Scientist: The surface this minibinder covers is mostly helical, with some strand and loop, and belongs to the addiction module toxin RelE from Pseudomonadota.

The target sequence is: MESIRIYKLKWFKRWASKEGLSDSLLKLAIAEMQQGLVDADLGANVYKKRVPLLGQGKSRSLRTLIAFQVDNKAFFIYGFSKSTRSNVSVKELKSLKLLAKELLNYSEEKLKKAIDSGSIEEVR

The starting binder is: DPLAPFKKAKDLKSVLRAAKRVYRRLYRMPGLDPDDDQYYGAKMFLKALLGMDDDELEPIAFEDDDE

Predicted starting complex, target first:
């Protein structure tokens, strides 16, 4: 079965846990992205994707930044809520693009080492 | 070239070691531009891969890593 491998970086995992962003919602977001549904193409294989949260009396939406290539891998690298900031800065985006380039070019061996060290976690 | 310090790294451990080295060097240089792309790249690697926020990075600047 051909399915895209999904990962989250350690900072994102910590942040997603605090925001209540489940792995199921991350998988849904990637499935939508595979169908071309993104909120912004930021360049260098970095995409912005909103992920709605429900059940707290009113709907909330989180912004995630994802290093993504069709037929390769998806990495959740950053996230924020609209209540904390409206967008990422140009300098921050430049740095995230650097990280995305490195991650998307990692071999399976490098990924395994990153997972073993706890820097990256696979979303199952 | 923001990737220059990382061109020789062959795995994530080497990337982290390079990022720590760049961060420590630039933290110590009072004349360096804090918006330097390599500095930002190093900080982003450390934060993303170690699970740290900006206020958690300072101890790394003071460690001598003998590994």
């Amino acid at each position: 079965m051909e399915s895209i491998r999904i990962y989250k970086l350690k900072w994102f995992k910590r942040w997603a846990s605090k925001e209540g962003l489940s792995d199921s919602l991350l998988k849904l977001a990637i499935a939508e992205m595979q169908q071309g549904l993104v909120d912004a193409d930021l360049g260098a294989n970095v995409y912005k994707k909103r992920v709605p949260l429900l059940g707290q009396g009113k709907s909330r939406s989180l912004r995630t930044l994802i290093a993504f290539q069709v037929d390769n891998k998806a990495f959740f690298i950053y996230g924020f809520s609209k209540s904390t900031r409206s967008n990422v800065s140009v300098k921050e985006l430049k740095s995230l693009k650097l990280l995305a380039k490195e991650l998307l070019n990692y071999s399976e061996e490098k990924l395994k080492k990153a997972i073993d060290s706890g820097s990256i976690e696979e979303v199952r | 070239d923001p990737l220059a310090p990382f061109k020789k790294a062959k795995d994530l451990k080497s990337v982290l070691r390079a990022a720590k080295r760049v961060y420590r060097r630039l933290y110590r240089m009072p004349g360096l531009d804090p918006d330097d792309d390599q500095y930002y790249g190093a900080k982003m690697f450390l934060k993303a891969l170690l699970g740290m926020d900006d206020d958690e990075l300072e101890p790394i600047a003071f460690e001598d890593d003998d590994e």

Colleague: Every structure and outcome here is predicted, and none is measured. Each step makes swaps in the reference, the best binder so far.

Scientist: For tighter binding, is it worth making phenylalanine in place of Leu12, isoleucine in place of Met44 and leucine in place of Phe45?

Colleague: No, predicted binding is worse. Neither this variant nor the start has a reliable placement on the target, so contacts cannot explain the difference.

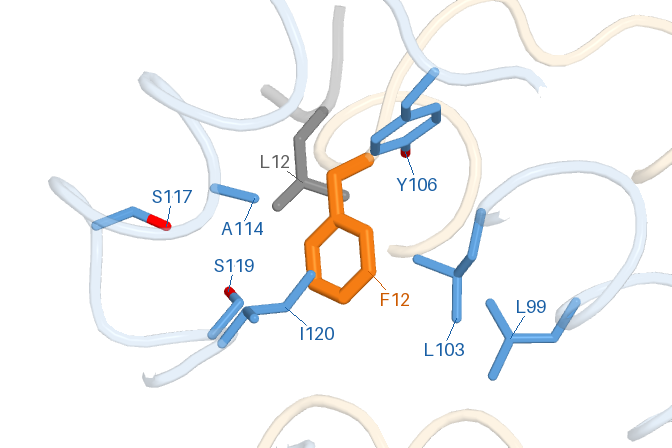
Phenylalanine in place of Leu12 near target Leu103 and Tyr106, with the old side chain gray, the new orange and target residues blue. Dashes in these pictures mark polar contacts in a single prediction; the text follows the consensus of the predictions, so the two can differ.

Scientist: What is expected from glutamate in place of Asp35 and valine in place of Tyr40?

Colleague: Binding is likely much improved, and this becomes the reference. The binder now has a definite position, with Glu35 making a backbone hydrogen bond to target Lys91, and Val40 resting against target Lys91 and Glu92. Compact valine may fit that helix better than tyrosine, but neither swap can be credited alone.

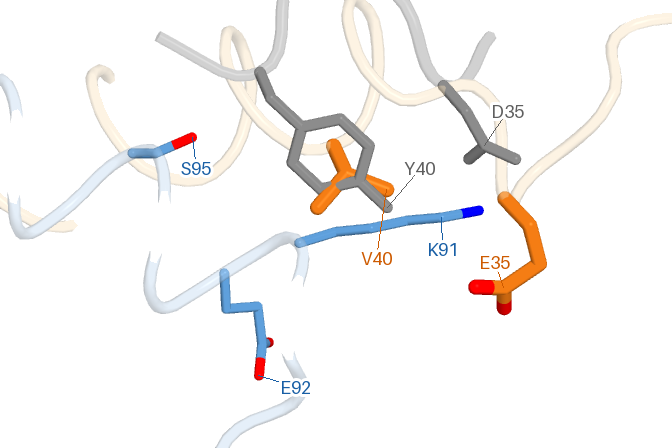
Valine in place of Tyr40 and glutamate in place of Asp35, with target Lys91, Glu92 and Ser95.

Scientist: Does glutamate in place of Phe45 weaken or strengthen the grip?

Colleague: It greatly weakens the predicted grip. The ring lies against target Ser95 and Leu98, and with glutamate the binder's placement becomes uncertain. A charge is probably a poor cover for that leucine.

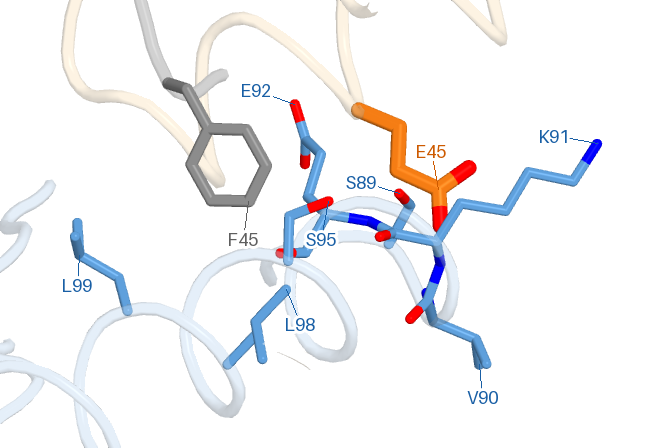
Glutamate in place of Phe45, overlaid on the earlier pose beside target Ser95 and Leu98.

Scientist: Do methionine in place of Asp11 and tyrosine in place of Ala48 tighten or loosen the complex?

Colleague: They loosen the modelled complex sharply. Asp11 only grazes target Tyr106, while Ala48 bonds to target Trp11, backbone to backbone. Such a close approach may leave no room for tyrosine, though the variant gives no dependable structure to check.

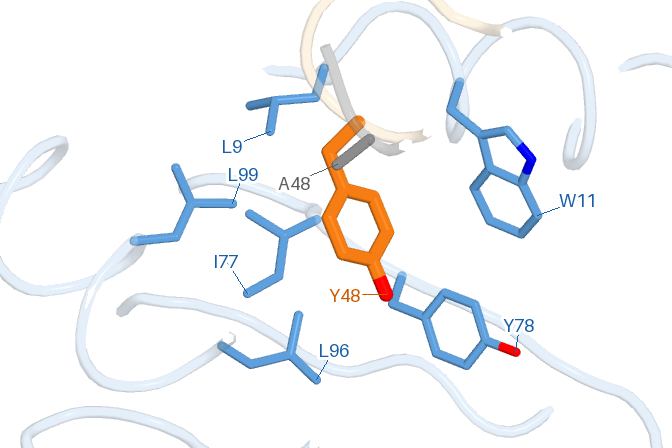
Tyrosine in place of Ala48, with target Leu9, Trp11 and Ile77.

Scientist: Where does the binder stand with tyrosine in place of Lys10, threonine in place of Leu16 and glutamate in place of Leu50?

Colleague: Far behind the reference in predicted binding, with no settled position. In the reference, binder Lys10 makes a backbone hydrogen bond to target Lys110, and the leucines just brush target Ser119 and Lys10. Those light contacts explain little; polar replacements for the leucines might unsettle the binder's own helices.

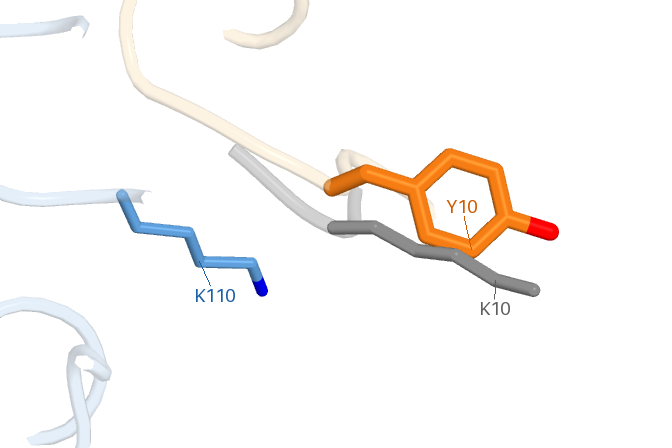
Tyrosine in place of binder Lys10, with target Lys110.

Scientist: Is glutamate in place of Asp37 worth synthesizing?

Colleague: Yes, it is predicted to bind better and becomes the reference. Aspartate forms a salt bridge with target Lys91. Glutamate lies against both target Lys91 and Lys94 and moves the bridge to Lys94, plausibly because its extra methylene adds reach. Binder Met44 also gains contact with target Tyr78.

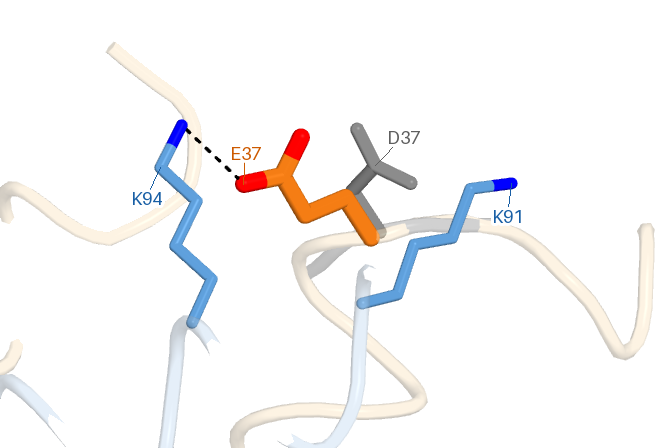
Glutamate in place of Asp37, with target Lys91 and Lys94.

Scientist: Give me the expected outcome of glutamate in place of Met44 and tryptophan in place of Met52.

Colleague: Likely much impaired relative to the reference. Met44 nestles among target Tyr78, Glu92, Ser95 and Leu96, whereas Met52 skims target Trp11 and Arg14. The variant docks unconvincingly, perhaps because glutamate meets hydrophobic groups and a like charge, though tryptophan may contribute.

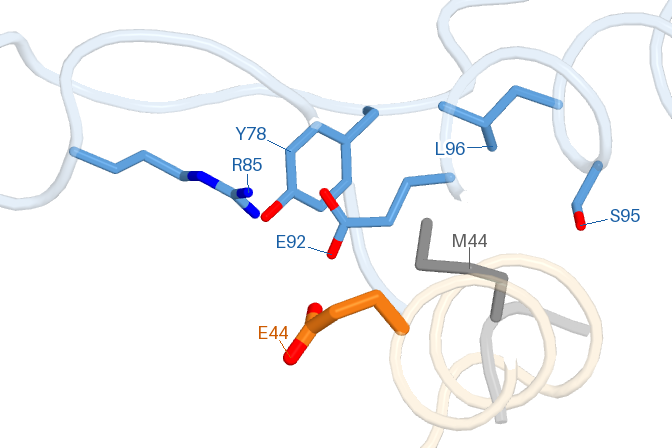
Glutamate in place of Met44, overlaid on the earlier pose near target Tyr78, Glu92 and Leu96.

Scientist: What does alanine in place of Gly51 do to the grip?

Colleague: It is predicted to weaken it severely. The backbone hydrogen bond to target Arg14 survives, and alanine adds packing against target Lys10, Trp11 and Arg14. However, binder Leu12 loses target Ala114, and binder Leu49 loses target Leu9. One methyl may be enough to distort this loop or lever the binder aside.

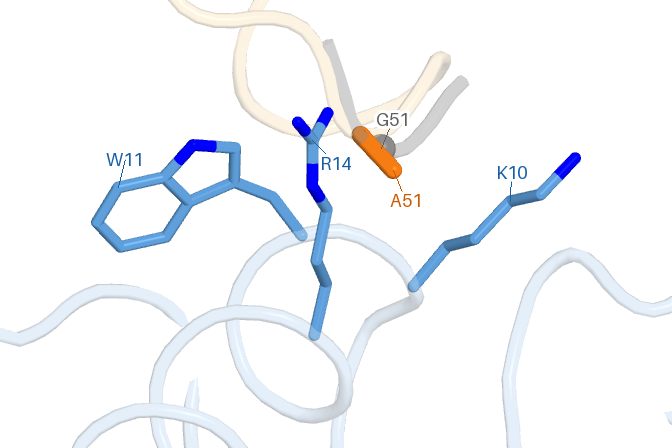
Alanine in place of Gly51, with target Lys10, Trp11 and Arg14.

Scientist: Is the complex tighter or looser with asparagine in place of Leu3 and phenylalanine in place of Leu12?

Colleague: Far looser in the model, with no clear arrangement. Leu3 covers target Lys94 and Leu98, and Leu12 fits among target Leu103, Tyr106 and Ala114. Asparagine sacrifices hydrophobic surface and phenylalanine adds rigid bulk, so either could be responsible.

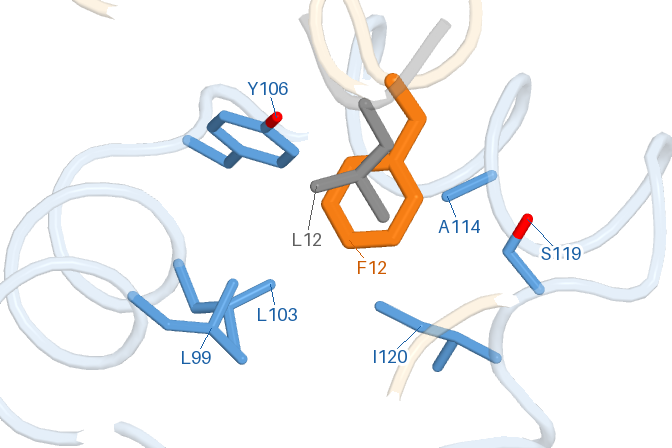
Phenylalanine in place of Leu12, with target Leu103, Tyr106 and Ala114.

Scientist: Where do glutamine in place of Ala48 and tryptophan in place of Met52 leave the binder?

Colleague: Behind the reference, by prediction. Glutamine keeps the backbone bond to target Trp11, reaches target Leu9, Leu96 and Leu99, and bonds to the backbone of target Ile77. Trp52 gains a backbone bond to target Trp11. Yet binder Leu12 and Leu49 again lose target Ala114 and Leu9, suggesting that local gains cost fit elsewhere.

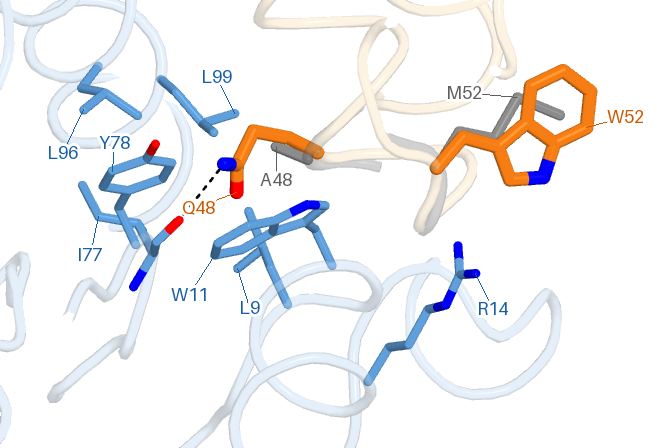
Glutamine in place of Ala48 and tryptophan in place of Met52, with target Leu9, Trp11 and Ile77.

Scientist: Would tryptophan in place of both Leu12 and Phe45 be worth making?

Colleague: No, expected binding is far worse. Trp12 gains hydrogen bonds to target Ser117 and Ser119 but gives up target Leu103 and the backbone bond to target Tyr106. Trp45 adds bonds to target Ser95, while the binder's first helix loses contacts with target Lys94 and Leu98. The larger rings may push the binder out of position.

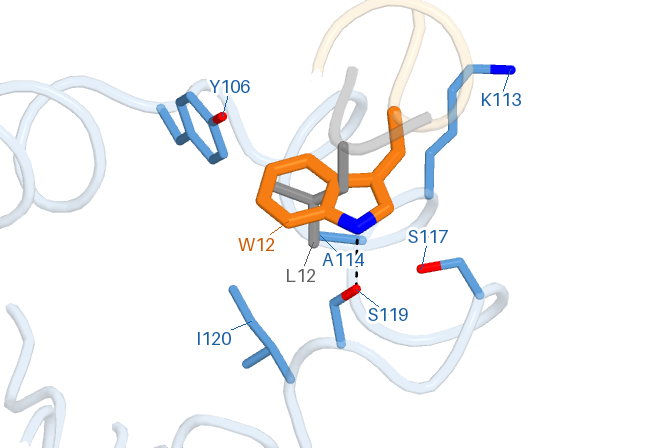
Tryptophan in place of Leu12 near target Tyr106 and Ser119, with the old binder overlaid on the new pose.

Scientist: What should I expect from leucine in place of Val15, isoleucine in place of Leu16 and valine in place of Ala48?

Colleague: Improved predicted binding, so all three enter the reference. Position 15 now grazes target Leu99, and position 16 still brushes target Ser119. Val48 keeps the backbone bond to target Trp11 and adds packing against target Leu9, although binder Met44 loses target Ser95. Modest hydrophobic growth may fill spare room, but the contributions are not separated.

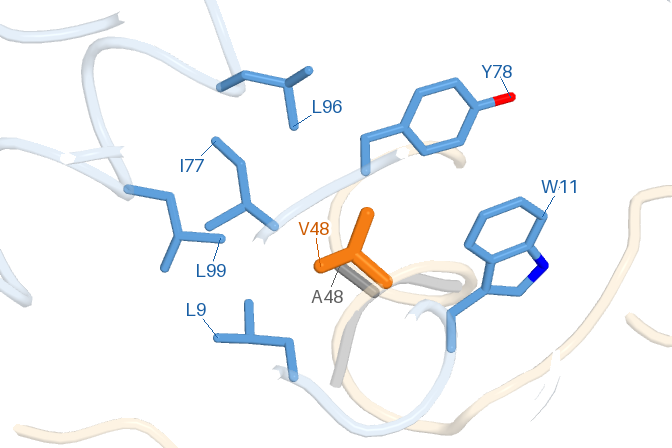
Valine in place of Ala48, with target Leu9 and Trp11.

Scientist: How does the grip respond to tyrosine in place of Leu3, glutamate in place of Gly51 and lysine in place of Glu56?

Colleague: The computed grip is much weaker. Tyr3 retains leucine's partners and bonds to the backbone of target Lys91. But target Arg14 loses both its backbone bond with position 51 and its salt bridge with position 56, where lysine may now repel it.

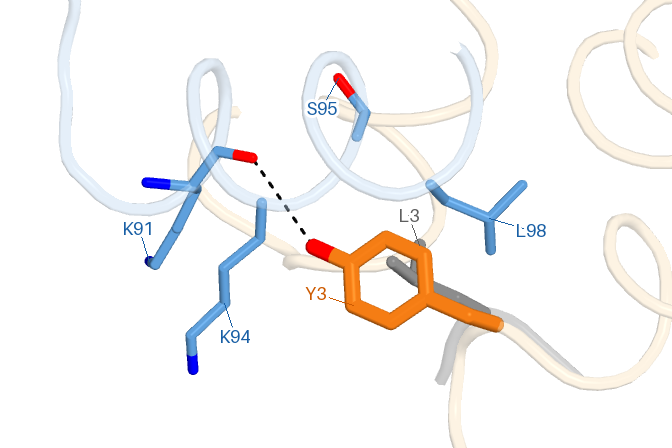
Tyrosine in place of Leu3, with target Lys91, Lys94 and Leu98.

Scientist: Do proline in place of Leu3 and asparagine in place of Asp53 tighten or loosen things?

Colleague: They greatly loosen the modelled complex. Proline lacks leucine's hold on target Lys94 and Leu98. Neutral asparagine keeps the hydrogen bond to target Trp11 but forfeits the salt bridge with target Lys18. Either loss could matter.

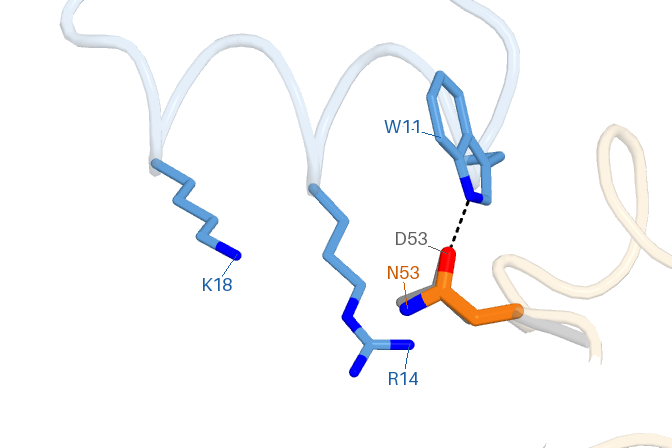
Asparagine in place of Asp53, with target Trp11 and Lys18.

Scientist: How does a variant rank with tryptophan in place of Leu12 and tyrosine in place of both Glu35 and Met52?

Colleague: Behind the reference in expected binding. All three positions keep their backbone bonds, but Trp12 trades target Leu103 for Ser119, and binder Leu49 loses target Leu9. Poorer hydrophobic packing is a plausible cause.

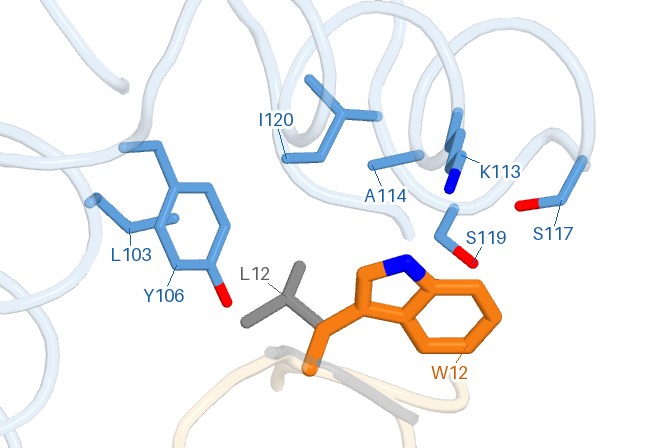
Tryptophan in place of Leu12, with target Leu103, Tyr106 and Ser119.

Scientist: Are glutamate in place of Val48 and tryptophan in place of Asp53 worth synthesizing?

Colleague: No, predicted binding is far worse, and the placement is unreliable. Glutamate would put a charge where valine meets target Leu9, and tryptophan cannot reproduce aspartate's salt bridge with target Lys18.

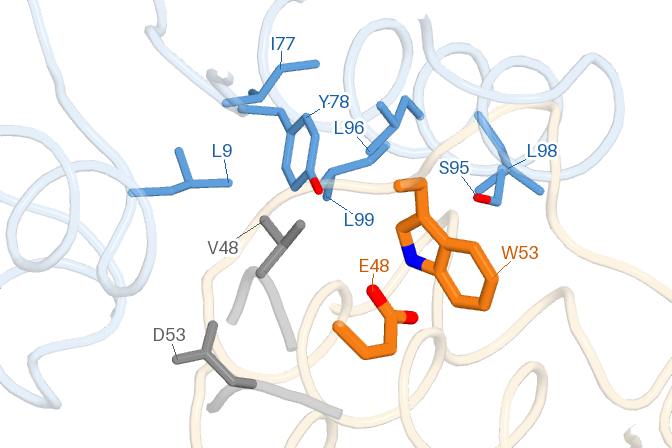
Glutamate in place of Val48 and tryptophan in place of Asp53, overlaid on the earlier pose with target Leu9, Ile77 and Leu96.

Scientist: Do tryptophan in place of Leu49 and glutamate in place of Gly51 strengthen or weaken the grip?

Colleague: They weaken it drastically in the prediction, leaving no trustworthy pose. Leu49 sits against target Leu9 and Leu99, and Gly51 makes its backbone bond to target Arg14. Both sites may be too cramped for the replacements.

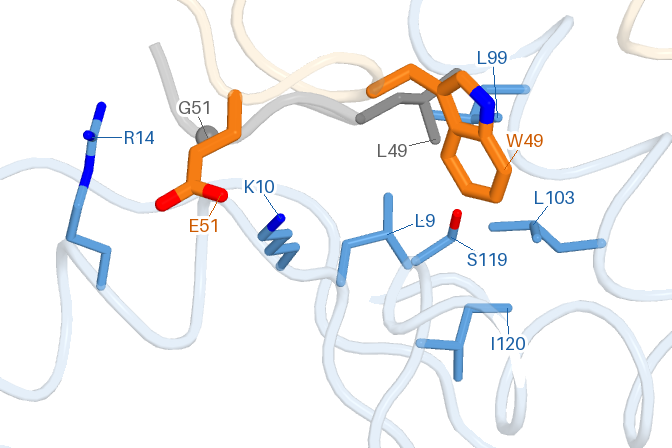
Tryptophan in place of Leu49 and glutamate in place of Gly51, with target Leu9, Arg14 and Leu99.

Scientist: Does tyrosine in place of Leu49 tighten or loosen the complex?

Colleague: The modelled complex is much looser. Tyrosine leaves target Leu9 and Leu99 and hydrogen-bonds to target Ser119, while binder Leu12 loses target Ala114. That bond and new packing by binder Asp11 and Val48 apparently cannot repay the lost hydrophobic fit.

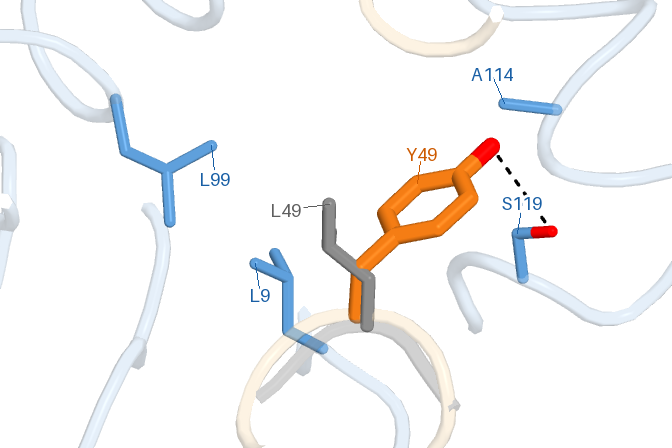
Tyrosine in place of Leu49, with target Leu9, Leu99 and Ser119.

Scientist: Which design is best overall?

Colleague: The one carrying Leu15, Ile16, Glu35, Glu37, Val40 and Val48. It has a confidently modelled interface and is predicted to bind far better than the start.

Its sequence is: DPLAPFKKAKDLKSLIRAAKRVYRRLYRMPGLDPEDEQYVGAKMFLKVLLGMDDDELEPIAFEDDDE

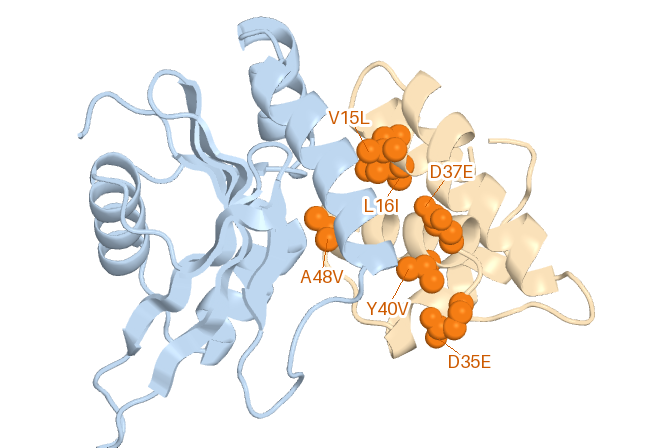
The final complex, with the target pale blue, the binder pale orange and side chains that differ from the start as orange spheres.

Scientist: What does this target want from a binder?

Colleague: The predictions favor closely sized hydrophobic side chains: binder Leu3 against target Leu98, Leu12 against target Leu103 and Tyr106, Met44 and Phe45 along the target helix bearing Ser95, and Val48 and Leu49 against target Leu9. They also favor binder Val40 and Glu35, as a pair, beside target Lys91.

Around that core, they favor acids facing the target's basic residues, with binder Glu37, Asp53 and Glu56 meeting target Lys94, Lys18 and Arg14 respectively, and glycine at binder position 51. Single swaps support Glu37, Phe45, Leu49 and Gly51, while the rest is inferred from combinations. The predictions argue against charges at binder positions 44, 45 and 48, aromatic bulk at 12, 48 and 49, and new contacts that come at the expense of the hydrophobic fit.